Design review of a minibinder against a DUF1090 family protein

The target is a DUF1090 family protein from Enterobacteriaceae, or possibly one domain of it.

Target sequence: MKRFLFILSTAFIFNTSFAAAPLPKDVQDFRNLAEECEHFAGEQDSDLDEQRQKELDASLQATCGKAVVQLKTLREKYKNDTALMKVINAYDF

The site spans helices and loops, mixing acidic side chains with small nonpolar patches. The binder is a helical miniprotein of 94 residues.

Starting design: SRIRGLAREALRLALEGDEAAFGVLYVLLRHALRRLGDSGEAADEMMRASAKNEGFRRIVIEMLRELSRTRDEERQLEIIRRYAEKVKEEEEAQ

In silico complex, binder last:
Amino acid sequence: MKRFLFILSTAFIFNTSFAAAPLPKDVQDFRNLAEECEHFAGEQDSDLDEQRQKELDASLQATCGKAVVQLKTLREKYKNDTALMKVINAYDF
Amino acid sequence: SRIRGLAREALRLALEGDEAAFGVLYVLLRHALRRLGDSGEAADEMMRASAKNEGFRRIVIEMLRELSRTRDEERQLEIIRRYAEKVKEEEEAQ
């Protein structure tokens, strides 16, 4: 009975450690936008029809444009956090 | 061509004063310079230079105009190499 309670207590502590968020939401949102920017850039082709060109242009503007703005904000906000700066600076807009 | 398509979009955004141009330019340069065997350092250098002043911005816009008119990938990569050299020359002239 004491061993069972000890095991249960250890598992509870271990699960709490796993619940910690790996990245701040604003950093994760930036990474998602930067990845979308790269995805749409990979789809770009000068031979696409006009409608597809316009759709990609809008997507590039919305994702790449937002990512550039967010990157500038994040660099200032997290300038003293070496680990987060590594994540943020994986993209050098 | 992907390079031509990205160049046309980056040029359009840059001429409109839209910051999205930097994001499109970055992915263009990383794609092209990896094809030239660059580790990405030249792309980072060109991006930093393009933000400094109008002289560098003009060099990048001229590059994007040439790329927009060029379908041949070997010619596109040579254009990018040549303009990377122009950026280095402009930095030395500052």

At the start, the binder's N-terminus and first helix lie along the target's A41 and G42, the loop that follows them, and its helical residues D57 and Q61. The second helix reaches target residues including E38, C64, K72 and the C-terminal D92 and F93. All structures are computed, and every outcome comes from a predicted interface score rather than a measurement. Each variant is made from the running best and compared with it.

1. A20Q, in the binder's second helix, ranks far worse than the starting design. The alanine rests against the target's Q61, whereas the glutamine variant cannot be placed with confidence. A methyl group fits where helices approach closely, and a longer side chain probably lacks room.

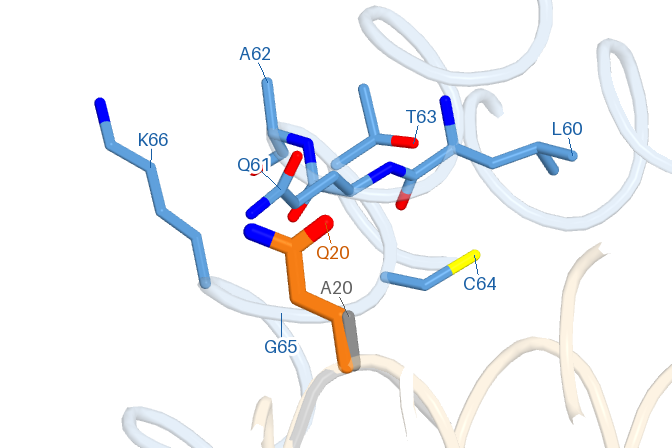
A20Q laid onto the earlier pose beside target residues L60 to K66, with the old side chain gray, the new one orange and the target's residues blue. Dashes in these pictures mark polar contacts in a single prediction; some don't hold up in repeat predictions, and the text doesn't count them.

2. R4N, in the first helix, is a poorer predicted binder. The arginine lies against the target's S46 and hydrogen-bonds to it. Asparagine keeps the contact without the bond, perhaps because its polar end does not reach as far.

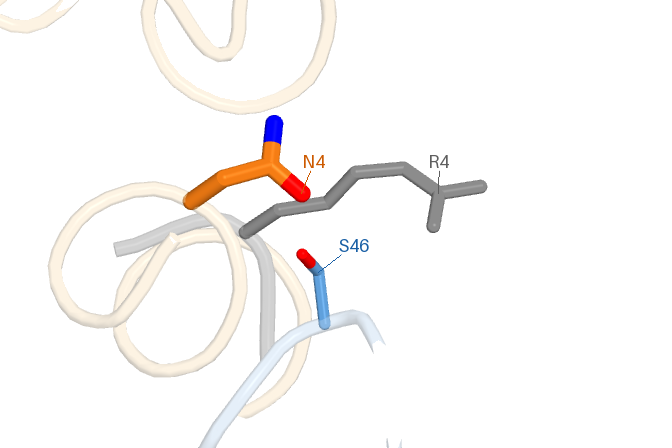
R4N beside the target's S46.

3. With V27S, in the second helix, the modelled interaction gets much weaker. Valine sits against the target's E38 and A41, and no reliable arrangement emerges with serine. A small hydroxyl side chain is likely a poor substitute for valine's nonpolar surface.

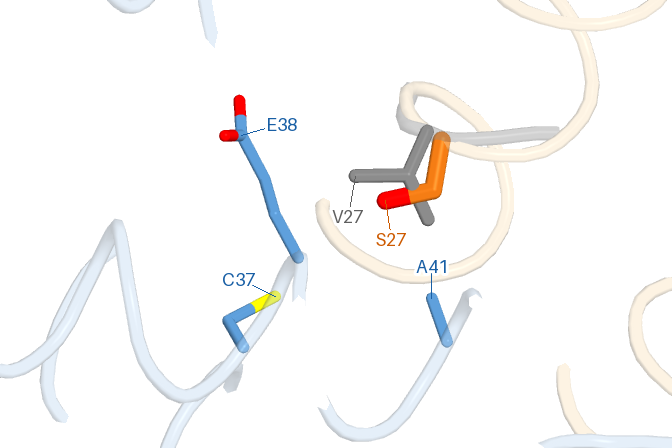
V27S laid onto the earlier pose, with target residues C37, E38 and A41.

4. L6A, in the first helix, is far inferior by the score. Leucine covers the target's A41 and Q44, and trimming it to a methyl group leaves the binder's placement uncertain. This suggests that the packing leucine supplies is important.

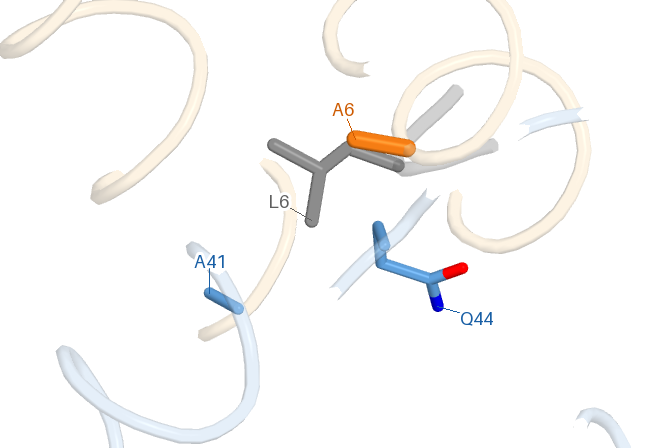
L6A with the target's A41 and Q44.

5. L6Y, at the same position, ranks far worse. Leucine's fit against the target's A41 and Q44 gives way to a complex too uncertain to interpret. Since both a smaller and a larger residue lose, shape appears to matter more than bulk.

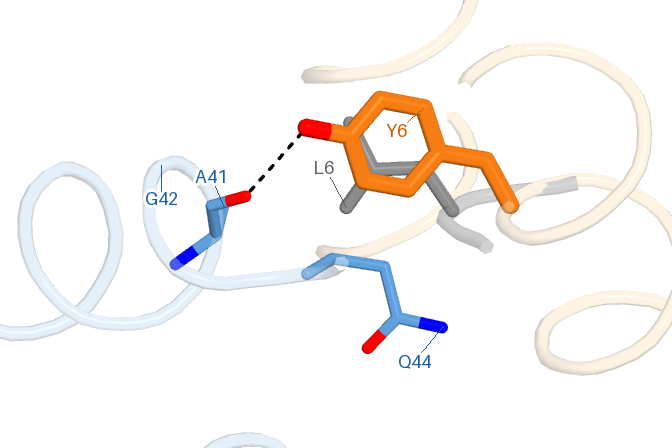
L6Y with the target's A41, G42 and Q44.

6. A51K, in the third helix, is a far better predicted binder and becomes the running best. Alanine has no consistent contact with the target, while lysine reaches the backbone of the target's F93 and forms a hydrogen bond. It also comes near the target's positively charged R75. A long, positive side chain plausibly suits the acidic end of the target chain well enough to outweigh that repulsion.

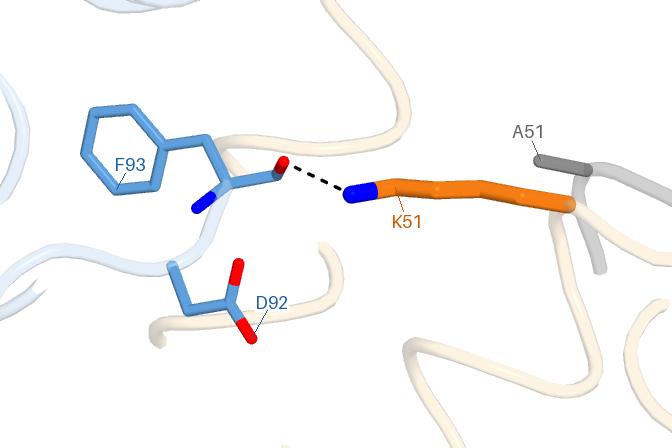
A51K with the target's D92 and F93.

7. R2N, at the start of the first helix, makes the modelled interaction much weaker. Arginine lies against the target's G42 and hydrogen-bonds to its backbone. Asparagine instead bonds to the backbone of the target's A41 and touches Q44. These substitutes apparently cannot make up for arginine's reach, or for its charge near an acidic loop.

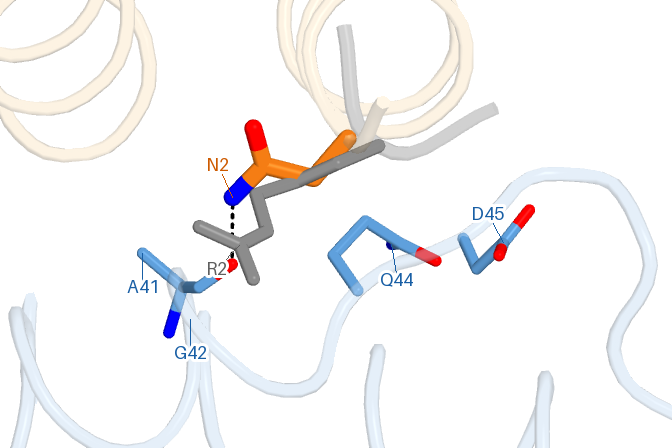
R2N with target residues A41, G42, Q44 and D45.

8. R12D, in the first helix, ranks far worse. Arginine only grazes the target's D57 and Q61, and aspartate holds no lasting contact. The binder shifts, bringing its L6, A20 and V27 against the target's D57, G65 and F93, respectively, while its S1 loses backbone hydrogen bonds to the target's D45 and S46. Repulsion between the new acid and D57 may drive the move.

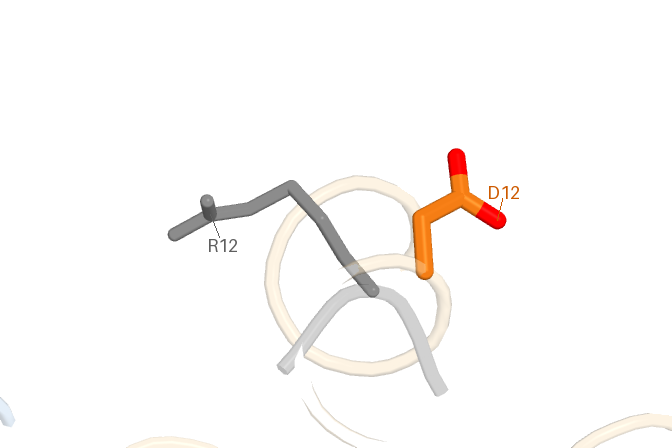
R12D with the old binder laid onto the new pose and no target residue near enough to draw.

9. G55E, in the fourth helix, ranks about the same, so the running best still carries only A51K. Neither glycine nor glutamate engages the target consistently, which probably explains why the added size and charge make little difference.

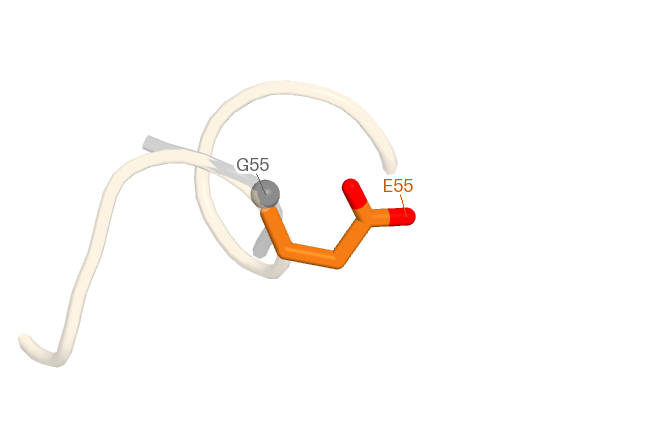
G55E, with no target residue near enough to draw.

10. L13H in the first helix and G23R in the second together give a far poorer predicted binder. Leucine rests on the target's Q61, and glycine lightly brushes its C37, C64, V68 and F93. The variant has no dependable pose. Arginine may crowd that largely nonpolar patch, but its effect cannot be separated from the histidine's.

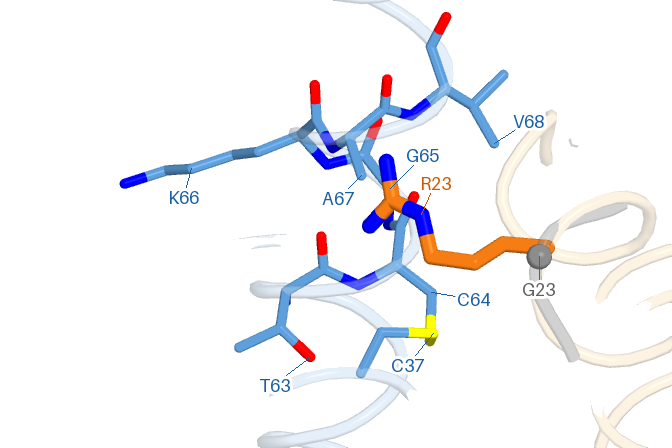
G23R laid onto the earlier pose, with target residues including C37, C64 and V68.

11. R4M and L6K, both in the first helix, are together far inferior by the score. In the running best, arginine contacts the target's S46 and leucine its A41 and Q44, but the variant's docking is uncertain. Putting a charge in leucine's packed position could be costly, although either change may contribute.

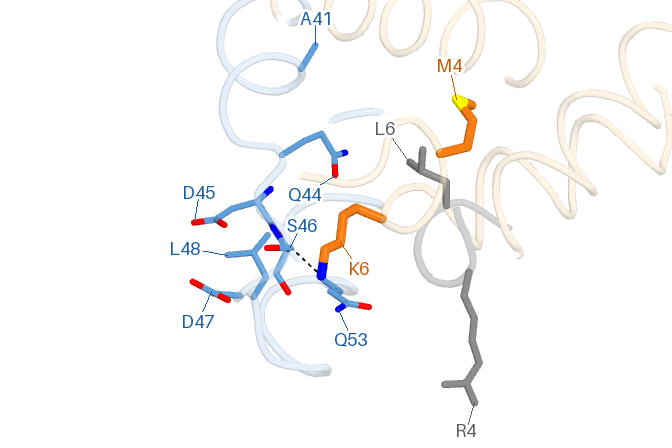
L6K and R4M with target residues including A41, Q44, S46 and Q53.

12. With K51M, in the third helix, the modelled interaction gets much weaker. Lysine hydrogen-bonds to the backbone of the target's F93, and with methionine the binder finds no convincing placement. Methionine has similar length but no amino group, which suggests that lysine's advantage lies in its charged, hydrogen-bonding tip.

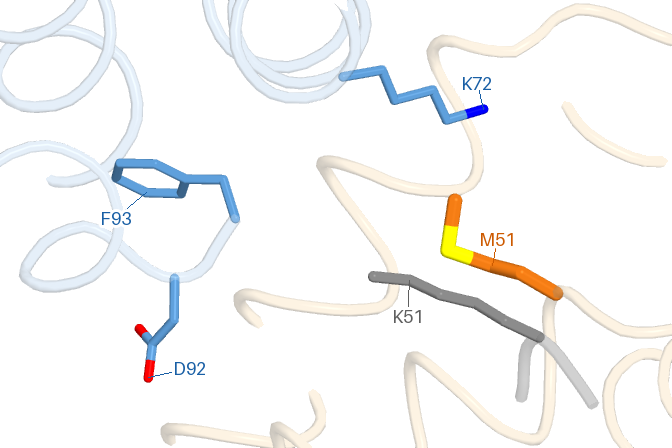
K51M with the target's K72, D92 and F93.

13. G5Y, in the first helix, ranks far worse. Glycine skims the target's Q44, D45 and S46, while tyrosine presses on its Q44 and L60 and hydrogen-bonds to D57. The binder's K51 gains a salt bridge to the target's D92, but its L6 loses contact with Q44. The ring may disturb that leucine's fit, though the contacts alone do not explain so large a drop.

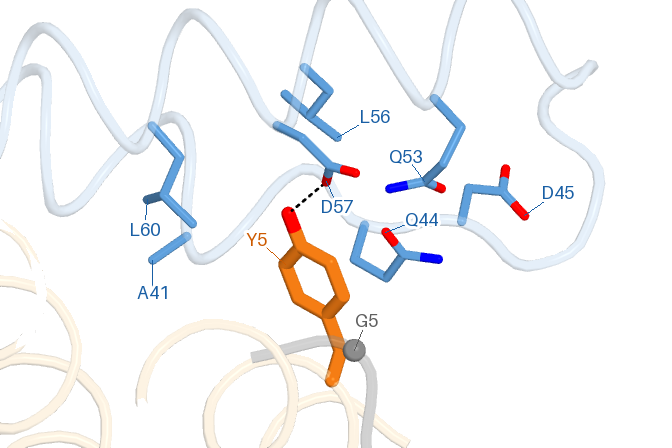
G5Y with target residues including Q44, D57 and L60.

14. A20L, in the second helix, is a far poorer predicted binder. Alanine sits on the target's Q61, and leucine leaves the complex poorly defined. Polar glutamine and nonpolar leucine both lose here, pointing to size as the likely limit.

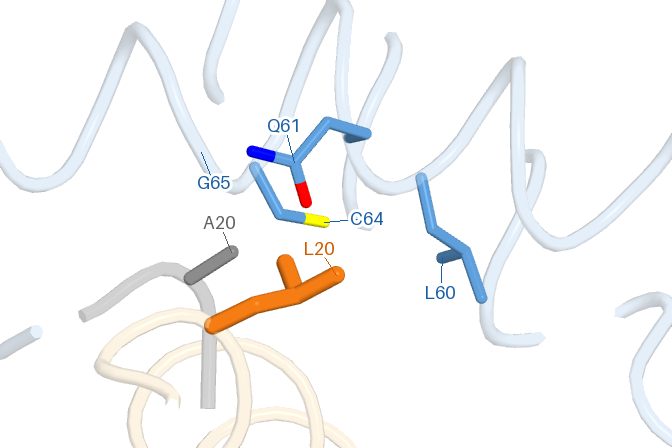
A20L with the target's L60, Q61, C64 and G65.

15. G5H and L6H, neighbours in the first helix, together rank far worse. Glycine lies lightly against the target's Q44 to S46 and leucine against its A41 and Q44, but no trustworthy contacts can be assigned to the histidines. Their polar rings may fit badly, in line with earlier changes at both positions, though neither is isolated here.

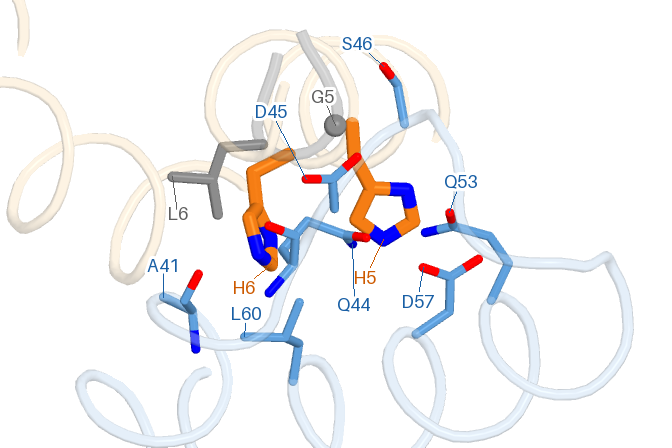
L6H and G5H laid onto the earlier pose, with target residues including A41, Q44, S46 and D57.

16. L6I, in the first helix, is far inferior by the score. Unlike leucine, isoleucine yields no assured fit against the target's A41 and Q44. It is equally large and nonpolar but branches closer to the backbone, so the position seems to need leucine's particular shape.

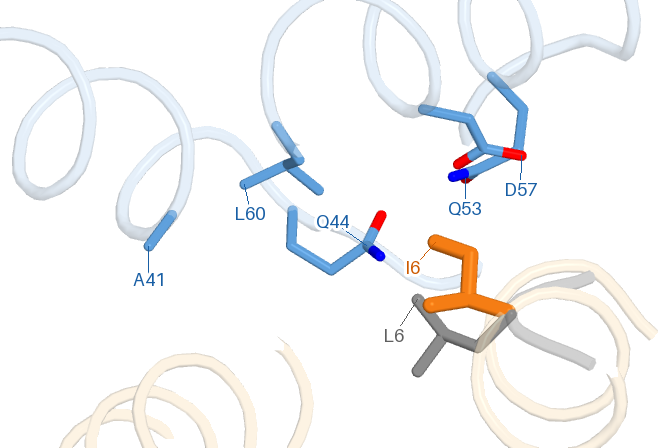
L6I with the target's A41, Q44, Q53, D57 and L60.

17. With E9F, in the first helix, the modelled interaction gets stronger, and the change joins A51K in the running best. Glutamate lies against the target's D57, placing like charges together. Phenylalanine keeps that contact and extends to the target's L60 and Q61. Relief of repulsion and broader nonpolar packing probably both help.

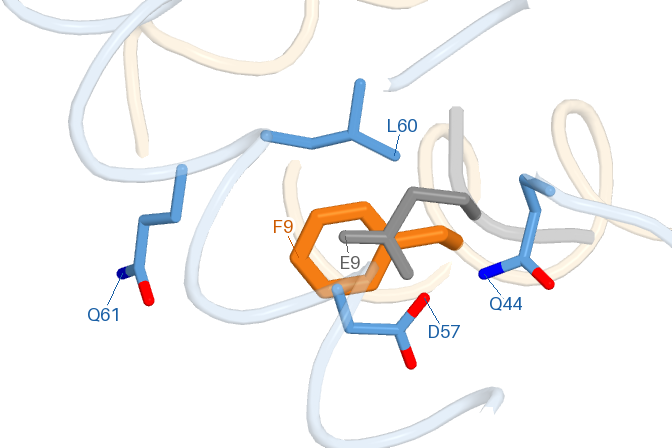
E9F with the target's Q44, D57, L60 and Q61.

18. S1Y at the N-terminus and D18L in the loop after the first helix together rank far worse. Serine's backbone hydrogen-bonds to the target's D45 and S46, and aspartate bonds to its Q61. The variant cannot be positioned reliably. Leucine's side chain cannot replace aspartate's bond, and tyrosine may crowd the target's loop, but their shares of the loss are unknown.

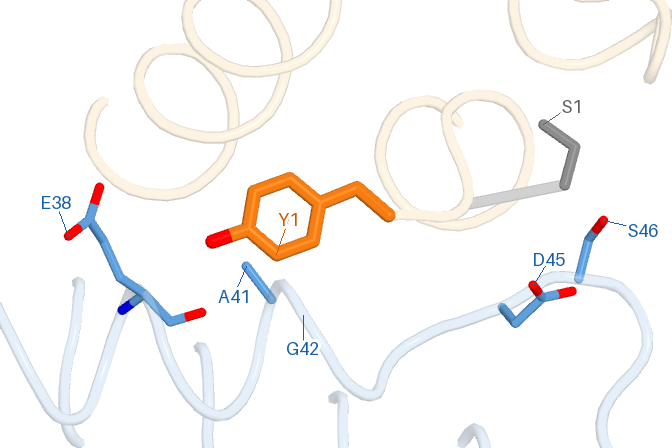
S1Y laid onto the earlier pose, with target residues including G42, D45 and S46.

19. L33K in the second helix and F56V in the fourth are together superior by the score, and both enter the running best. Neither position has a sustained target contact before or after. Elsewhere, the binder's K51 gains a hydrogen bond to the backbone of the target's D92, its Y26 loses one to the backbone of the target's A90, and its M47 leaves the target's F93. The helices may settle differently, but the contacts do not clearly explain the gain, and neither change can be credited alone.

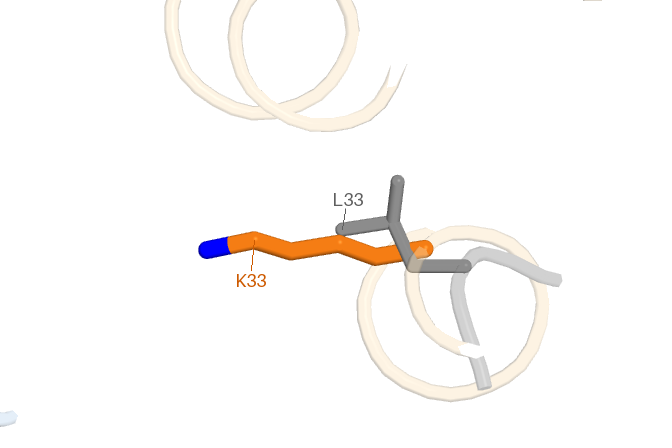
L33K, with no target residue near enough to draw.

The best design overall carries E9F, L33K, A51K and F56V. It ranks far better than the start, and its interface is predicted with confidence.

Final design: SRIRGLARFALRLALEGDEAAFGVLYVLLRHAKRRLGDSGEAADEMMRASKKNEGVRRIVIEMLRELSRTRDEERQLEIIRRYAEKVKEEEEAQ

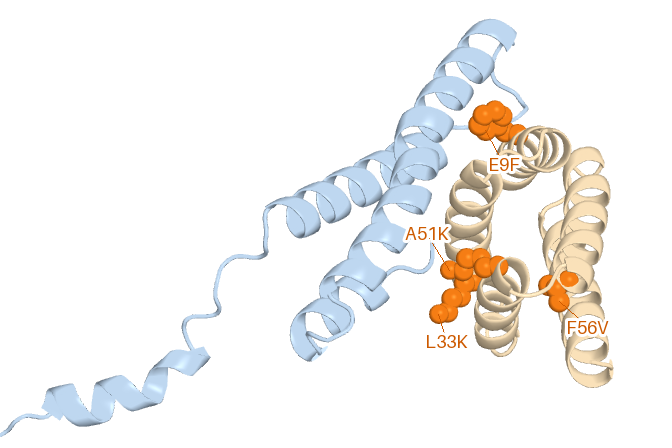
The whole final complex, with the target pale blue, the binder pale orange and the side chains that differ from the start as orange spheres.

The predictions favor a binder that meets this target's acids with positive side chains. In the final model, the binder's R8 and R12 pair with the target's D57, R30 with E38, and R71 with D47. Binder K51 pairs with the target's D92 and bonds to the backbone of D92 and F93, and it ranks far above alanine or methionine there. Binder S1, R2 and R4 hold the target's stretch from G42 to S46, with arginine preferred over asparagine at positions 2 and 4. Acids fit where they have partners, as binder D18 and E19 do in the target's Q61 and K72.

For packing, the predictions favor leucine specifically at binder position 6, phenylalanine over glutamate at 9 and valine over serine at 27, while binder Y26 covers the target's C-terminal residues. Close approaches appear to need small residues: glycine at 5, alanine at 20 and, less certainly, glycine at 23. Binder K33 and V56 are supported only as a pair. The predictions argue against enlarging those small residues, reshaping the binder's L6, removing the amino group of its K51, or placing acids near the target's D57.